Mutating an antibody Fv against a Paenibacillus spore protein

The surface this antibody covers is a patch of strands and loops, with the end of a helix at one edge, that mixes charged and aromatic side chains. It belongs to a small, acid-soluble spore protein of the H family from Paenibacillus. Every complex here is modeled, and every binding outcome is a prediction drawn from those models, not a measurement.

The target: MDVNRAQEIVDSPKEFVVQLNNKEVWIDSVDSTTKTATVHERSGDYQASKTVRVDQLKELGEADNRM

The starting antibody: VH: EVKLQESGPSLVKPSQTLSLTCSVTGDSFPYDSWSWIRQFPGNRLEYMGFVNDEGNPHYNPSLKSRISITRDTSKNQYYLDLNSVTTEDTAVYYCANNRLRYWGQGTTVTVSS VL: DIELTQSPATLSVTPGNSVSISCRASQSLQNENGLNVLFWYQQKSHESPRLLIKYASTLQSGIPSRFSGSGSGTDFTLSINSVETEDLAVYFCQQALTKSQTFGGGTKLEIK

A model of the two together, with the target as the first chain:
């Protein structure tokens, strides 16, 4: 994914399905200068939160609101 | 735009169960973990717990045996049940999303005889 | 539980001056990847909290640049440069390193 799209996702009122190495993550922030994003897993805590390059992220579409 | 609204009784008697609903409306709603937070008189905030997108809850240990957080995804509603309330449970109750970016308006609950 | 201690409990400031609010954690808030899992919120009277700062230092979108966060491990600071009258609020730190998340006791900022 490119950095402009990652910034749109993090600023959007909608949630989007994003993957890092086949795990679904939430984008918490984007740094356009370094082209990095801080993400956390859907675990409800931030123990594994990390900063990764935006080009490692794949957008799979708007998150399904069915649960 | 995503909107959260808490609803439920404003007055609950001691020893009863406090039951609140968080209704989520707006654009297409994604998977998220939904949190309940309360604010006591004097401003102190307490994170009560959450329910994740798979329906699995996690509770603050201070509330462990009294709290239940559940969901109905067909209605986009999330529920808080707090059993055996006392006057110390008097607070403003908020629901919020996973990243605590979207908060409801809060609903004031008074526990009194 | 991880305790968060904020200081001072109350600040009074003239508009245009700068302030700093401290948050001290009972244990390190660094996660397994070295990120500080600390967040700052602003709450104005009769409103719900508003997210200001993520991961100790990252400004939330839409928040004025006069707000900034710093610190690491156990010691964190929220700074407001050139305070404005609209900044009248209570400010909270919050940790999410664990699922049993906790908030600081709050710092009330008063404008004179």

Numbering runs sequentially along each chain. Antibody residues are labeled heavy-chain or light-chain, and all others are the target's. Each variant is compared with the template, the best design so far.

Q: Light-chain Glu32 shares a backbone hydrogen bond with Gln47 and packs against it and Ala48, while light-chain Leu97 grazes the same loop. Do light-chain E32T and L97H raise, lower or preserve binding?

A: They lower it, by prediction. Both new residues hydrogen-bond to Gln47, but the glutamate's packing disappears and may be worth more.

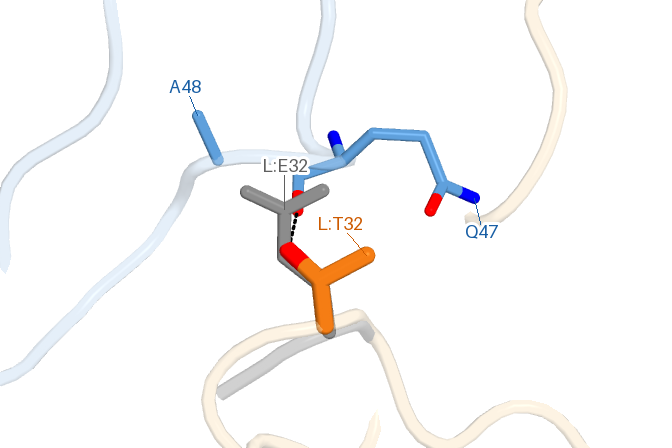
Light-chain E32T beside Gln47 and Ala48, with the old side chain gray, the new one orange and target residues blue. Throughout, dashed lines are the polar contacts of just the one model drawn; the discussion ignores those that don't recur across predictions.

Q: Heavy-chain Arg101 hydrogen-bonds to the backbone of Val10 and Asp11. After R101M, how well does the antibody bind?

A: Probably less well. Methionine finds no lasting contact, presumably because it cannot donate hydrogen bonds to the carbonyls at this helix end.

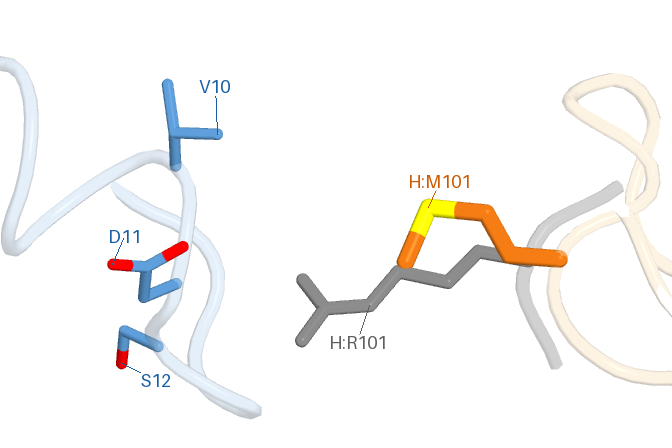
Heavy-chain R101M near Val10, Asp11 and Ser12.

Q: Light-chain Leu35 rests against Ser49 and Lys50. How would you rate L35F?

A: Very harmful, most likely. The model gives no reliable complex to inspect, though a rigid ring may fit poorly here.

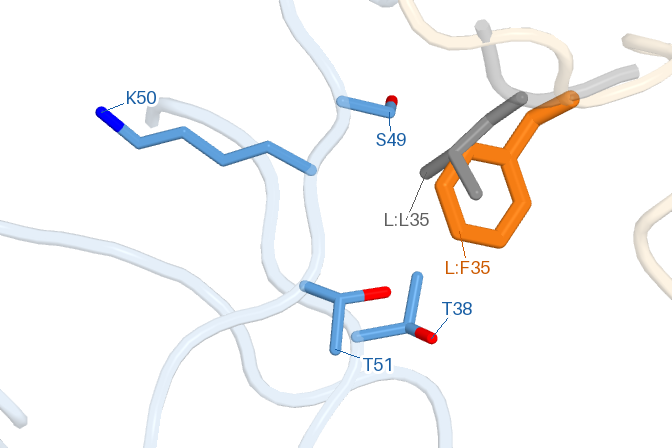
Light-chain L35F with Ser49, Lys50 and Thr51.

Q: Heavy-chain Tyr31 touches Arg42, Asp64 and Met67, and light-chain Lys54 hydrogen-bonds to the Asp28 backbone. Would heavy-chain Y31W with light-chain K54M hurt binding?

A: No, the pair should help, and it becomes the template. The tryptophan lies against Val17, Trp26, Arg42 and Ala63, and the methionine against Asp28. Added nonpolar contact from either could explain the gain.

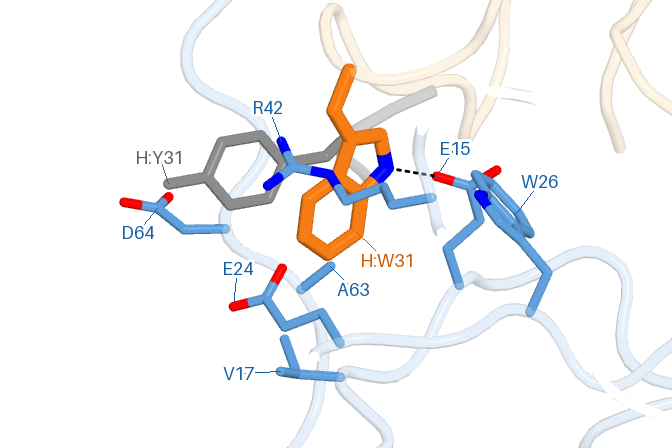
Heavy-chain Y31W among Val17, Trp26, Arg42 and Ala63.

Q: Light-chain Tyr55 hydrogen-bonds to Asp28 and Ser49 and packs against both, plus Thr38 and Tyr46. Suppose Y55W were introduced. What would happen?

A: Binding would probably weaken. Tryptophan keeps the packing but trades both hydrogen bonds for one to Ser29, suggesting that the tyrosine hydroxyl matters.

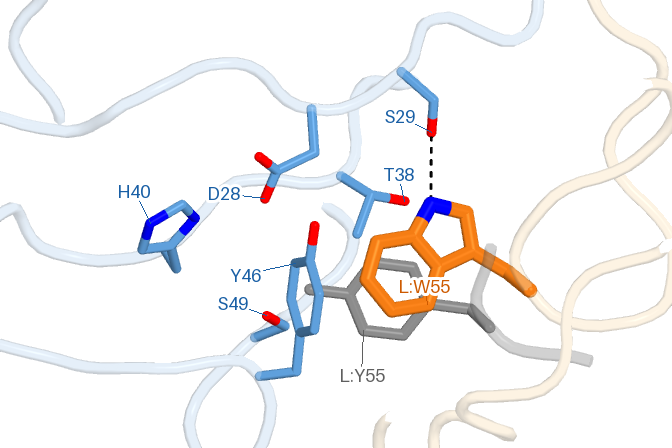
Light-chain Y55W with Asp28, Ser29, Thr38, Tyr46 and Ser49.

Q: Heavy-chain Asp27 only skims Pro13, Lys14 and Glu15, and light-chain Leu35 sits on Ser49 and Lys50. Does heavy-chain D27P with light-chain L35Y raise, lower or preserve binding?

A: The prediction is lower. Proline meets Lys14, while tyrosine leaves Ser49 for Lys50 and Thr51. Its hydrogen bond to the Thr51 backbone may partly offset an awkward ring, but the two mutations cannot be separated.

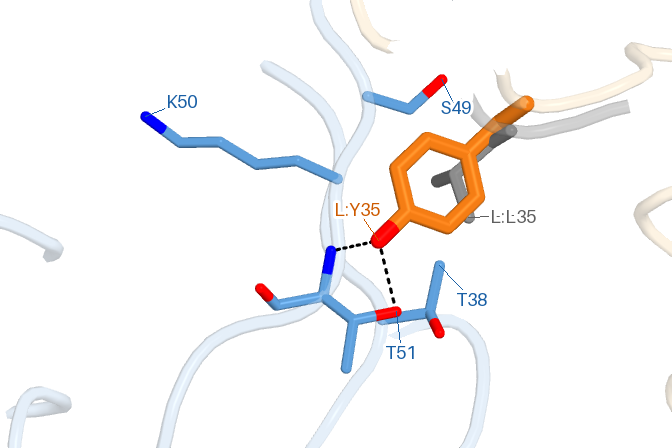
Light-chain L35Y beside Ser49, Lys50 and Thr51.

Q: Heavy-chain Arg101 now bonds only to the Val10 backbone. How well does R101Y bind?

A: Probably less well than the template. Like methionine, tyrosine makes no stable contact. Arginine's reach and positive charge may suit the neighborhood of Asp11.

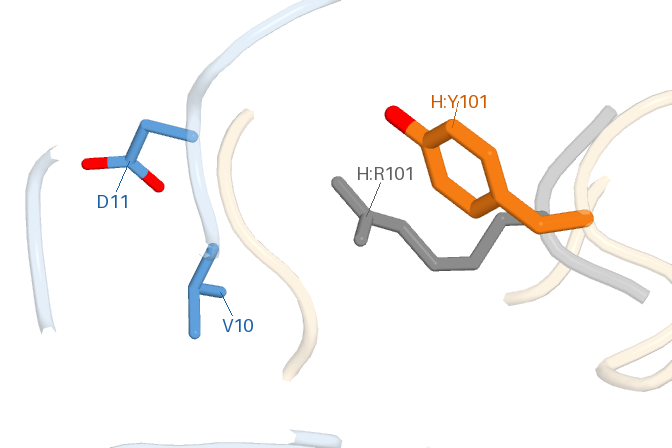
Heavy-chain R101Y near Val10 and Asp11.

Q: Return to light-chain Leu35, against Ser49 and Lys50. How does L35W rate?

A: Severely harmful, most likely. No trustworthy pose emerges, which again hints that a large ring is hard to accommodate.

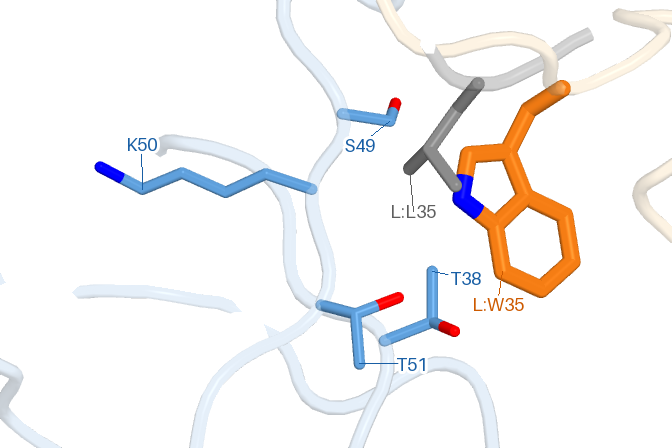
Light-chain L35W with Ser49, Lys50 and Thr51.

Q: Heavy-chain Asp53 forms a salt bridge with Arg42, and light-chain Val37 packs against Tyr46. Would heavy-chain D53N with light-chain V37F hurt?

A: Yes, it is predicted to hurt badly, and the model cannot place the antibody with confidence. The lost charge pair, crowding at Tyr46, or both could be responsible.

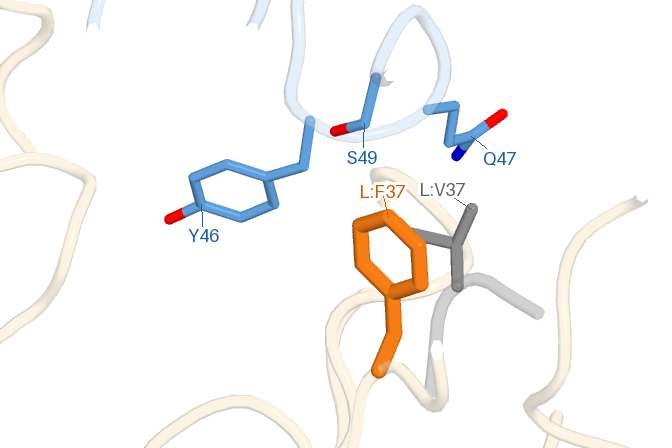
Light-chain V37F near Tyr46, Gln47 and Ser49.

Q: Heavy-chain Pro30 leans on Met67, and light-chain Met54 on Asp28. What happens if we introduce heavy-chain P30S and revert with light-chain M54K?

A: Binding would likely improve, so both carry forward. Serine hydrogen-bonds to Asn65, and lysine regains the Asp28 backbone. Nearby heavy-chain residues also gain hydrogen bonds, perhaps because removing proline frees the loop.

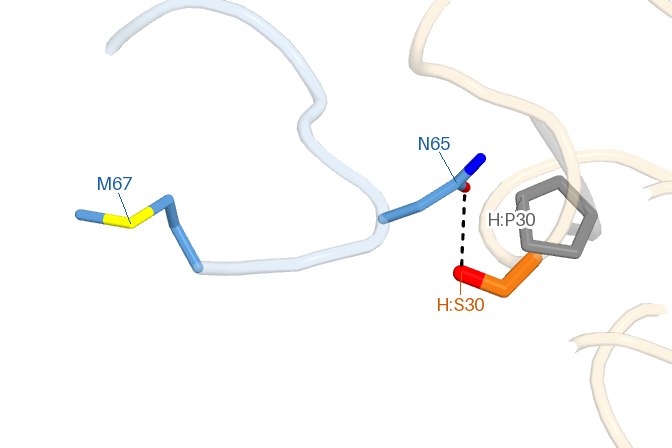
Heavy-chain P30S with Asn65 and Met67.

Q: Heavy-chain Trp31 covers Val17, Glu24, Trp26, Arg42 and Ala63, while light-chain Thr58 hardly reaches Ser29. Do heavy-chain W31Y and light-chain T58Q raise, lower or preserve binding?

A: They are predicted to raise it, and both enter the template. Tyrosine keeps most of the packing and hydrogen-bonds to Glu24, and the longer glutamine bonds to Ser29 and Thr38. Together these seem to outweigh heavy-chain Ser30 losing its bonds to Asn65.

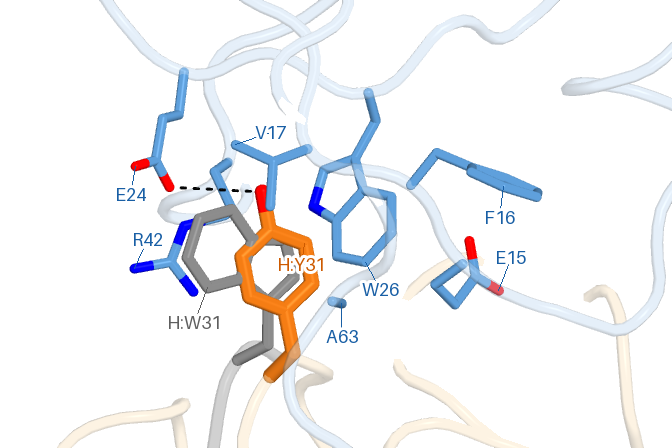
Heavy-chain W31Y among Val17, Glu24, Trp26, Arg42 and Ala63.

Q: Heavy-chain Asp32 touches Trp26 and sits near the like-charged Glu15, and light-chain Leu35 still meets Ser49 and Lys50. After heavy-chain D32N and light-chain L35V, how good is binding?

A: Probably far poorer. The local contacts do not explain it, since asparagine hydrogen-bonds to Glu15 and valine keeps leucine's partners. However, light-chain Glu32 loses Gln47 and Ala48, so its loop may have shifted.

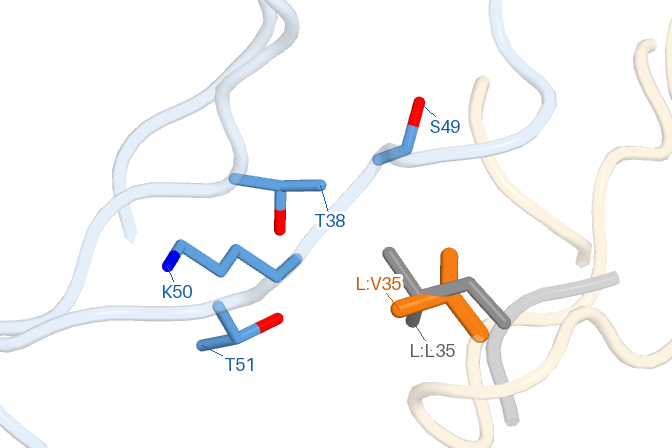
Light-chain L35V beside Ser49 and Lys50.

Q: Light-chain Lys54 packs against Asp28 and bonds to its backbone. How would you rate K54M on its own?

A: Beneficial, most likely, and the template takes it. Methionine keeps the packing without the hydrogen bond, possibly avoiding the cost of partly burying a charge. This suggests that the earlier gain alongside M54K came from heavy-chain P30S.

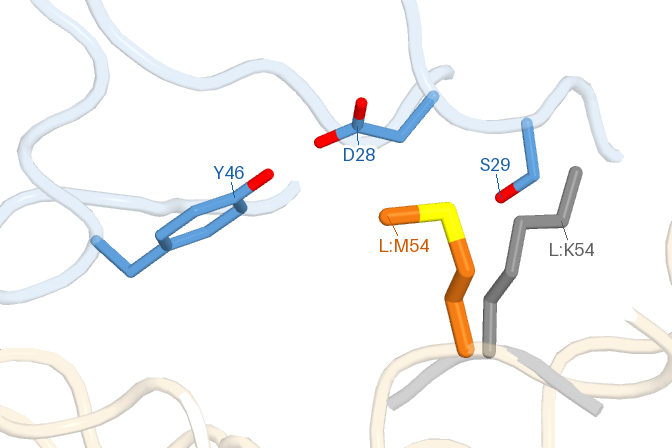
Light-chain K54M with Asp28, Ser29 and Tyr46.

Q: Heavy-chain Arg99 forms a salt bridge with Glu15 and lies against Trp26 and His40. Would R99M hurt?

A: Yes, it is expected to. Methionine touches Asp28 and His40 but gives up Glu15 and Trp26, so this position appears to need its charge.

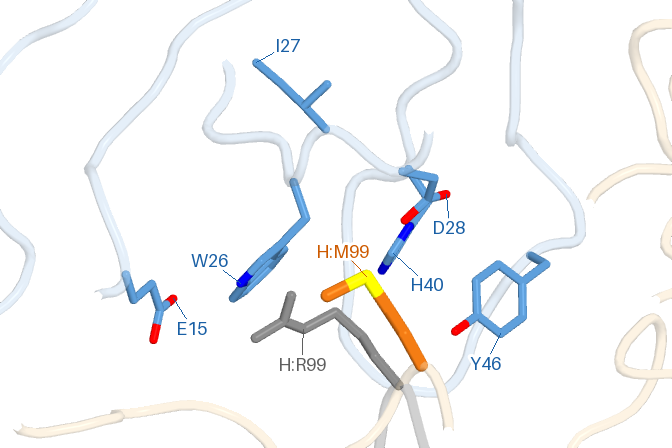
Heavy-chain R99M among Glu15, Trp26, Asp28 and His40.

Q: Heavy-chain Ser28 contacts Glu15 and Ala63, and light-chain Glu32 holds Gln47 and Ala48. Suppose we make heavy-chain S28F and light-chain E32S. What follows?

A: Binding would probably weaken. Phenylalanine moves to Asn65 and Met67, and heavy-chain Tyr31 loses its bond to Glu24. The new serine bonds to Gln47 but lacks the glutamate's packing. Either loss could matter.

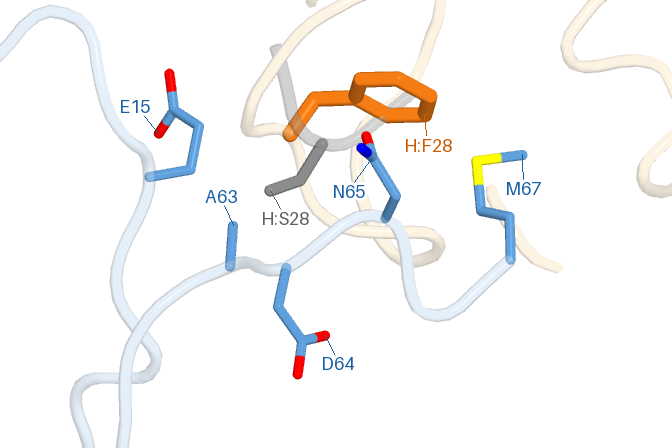
Heavy-chain S28F with Glu15, Ala63, Asn65 and Met67.

Q: Light-chain Glu32 pairs its backbone with that of Gln47 and also touches Ala48. Does E32P alone raise, lower or preserve binding?

A: It lowers predicted binding. Proline, which has no amide hydrogen, touches Gln47 but loses the backbone bond. Like threonine and serine, it also misses Ala48, which may be the common weakness.

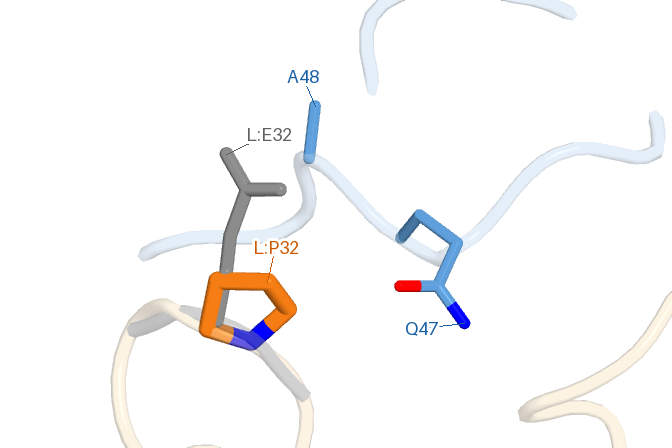
Light-chain E32P beside Gln47 and Ala48.

Q: Light-chain Val37 packs against Tyr46, and light-chain Ser61 hydrogen-bonds to Asp11. After light-chain V37L and S61A, how well does the antibody bind?

A: Probably much less well. Alanine cannot keep the Asp11 bond. Leucine still touches Tyr46, but light-chain Glu32 loses its backbone bond to Gln47, so the extra bulk may displace the loop.

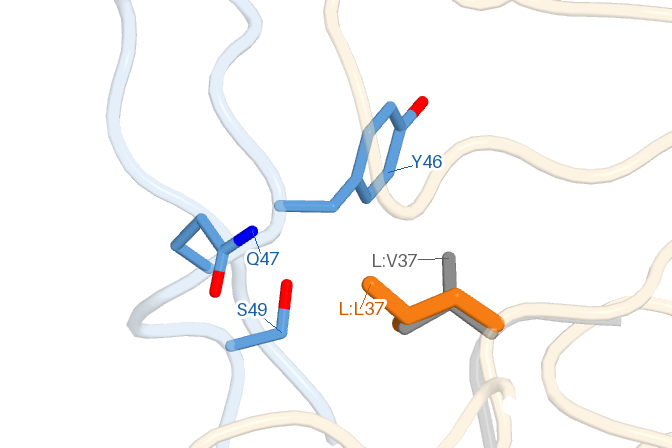
Light-chain V37L near Tyr46, Gln47 and Ser49.

Q: Heavy-chain Ser30 now only brushes Met67. How does S30W rate?

A: Harmful, most likely. Tryptophan merely grazes Ala63, Asp64 and Asn65, and these contacts offer no clear reason for the drop.

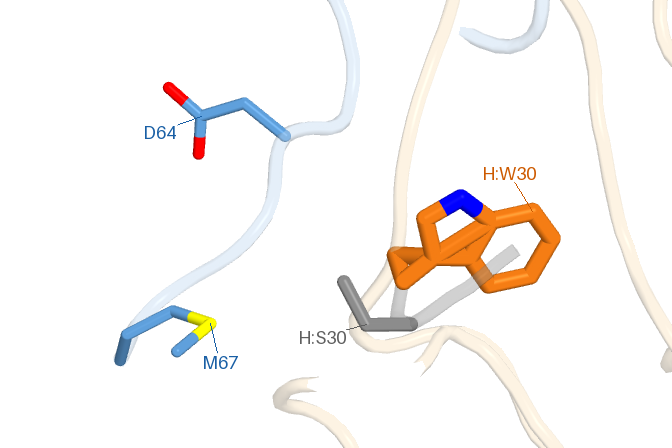
Heavy-chain S30W near Asp64 and Met67.

The best design carries heavy-chain P30S with light-chain K54M and T58Q. It has a confidently modeled interface and is predicted to bind far better than the start.

Its sequence: VH: EVKLQESGPSLVKPSQTLSLTCSVTGDSFSYDSWSWIRQFPGNRLEYMGFVNDEGNPHYNPSLKSRISITRDTSKNQYYLDLNSVTTEDTAVYYCANNRLRYWGQGTTVTVSS VL: DIELTQSPATLSVTPGNSVSISCRASQSLQNENGLNVLFWYQQKSHESPRLLIMYASQLQSGIPSRFSGSGSGTDFTLSINSVETEDLAVYFCQQALTKSQTFGGGTKLEIK

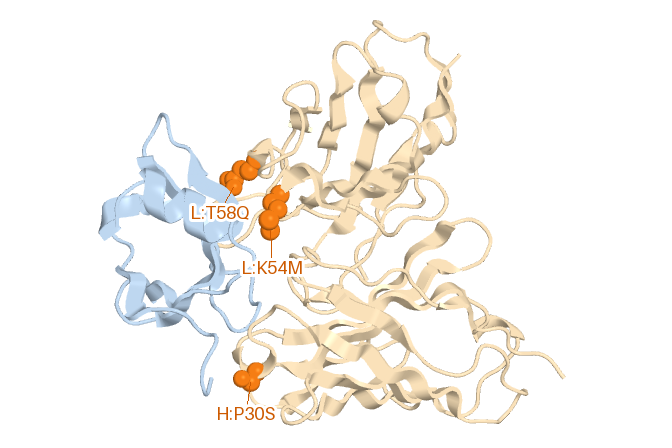
The final complex, with the target pale blue, the antibody pale orange and side chains that differ from the start as orange spheres.

What does this target want? Along Tyr46 to Lys50, the predictions favor the original light-chain loop: Asn31 and Asn33 bonding to target backbone, Glu32 against Gln47 and Ala48, Leu35 on Ser49 and Lys50, and a small Val37 against Tyr46. Around Asp28, Ser29 and Thr38, they favor light-chain Met54 for uncharged packing and Tyr55 for its hydroxyl, with Gln58 a plausible extra hydrogen-bonding partner.

On the heavy chain, they favor an aromatic residue at 31 against Val17, Trp26 and Arg42, a small serine at 30, and Arg99 paired with Glu15. Arg101 is preferred too, although it has no steady contact in the final model. Heavy-chain Asp53 opposite Arg42 and light-chain Ser61 opposite Asp11 look worth keeping, though neither is tested alone. The predictions argue against rings at light-chain 35, extra bulk at light-chain 37, shorter side chains at light-chain 32, and neutral replacements for either of those arginines.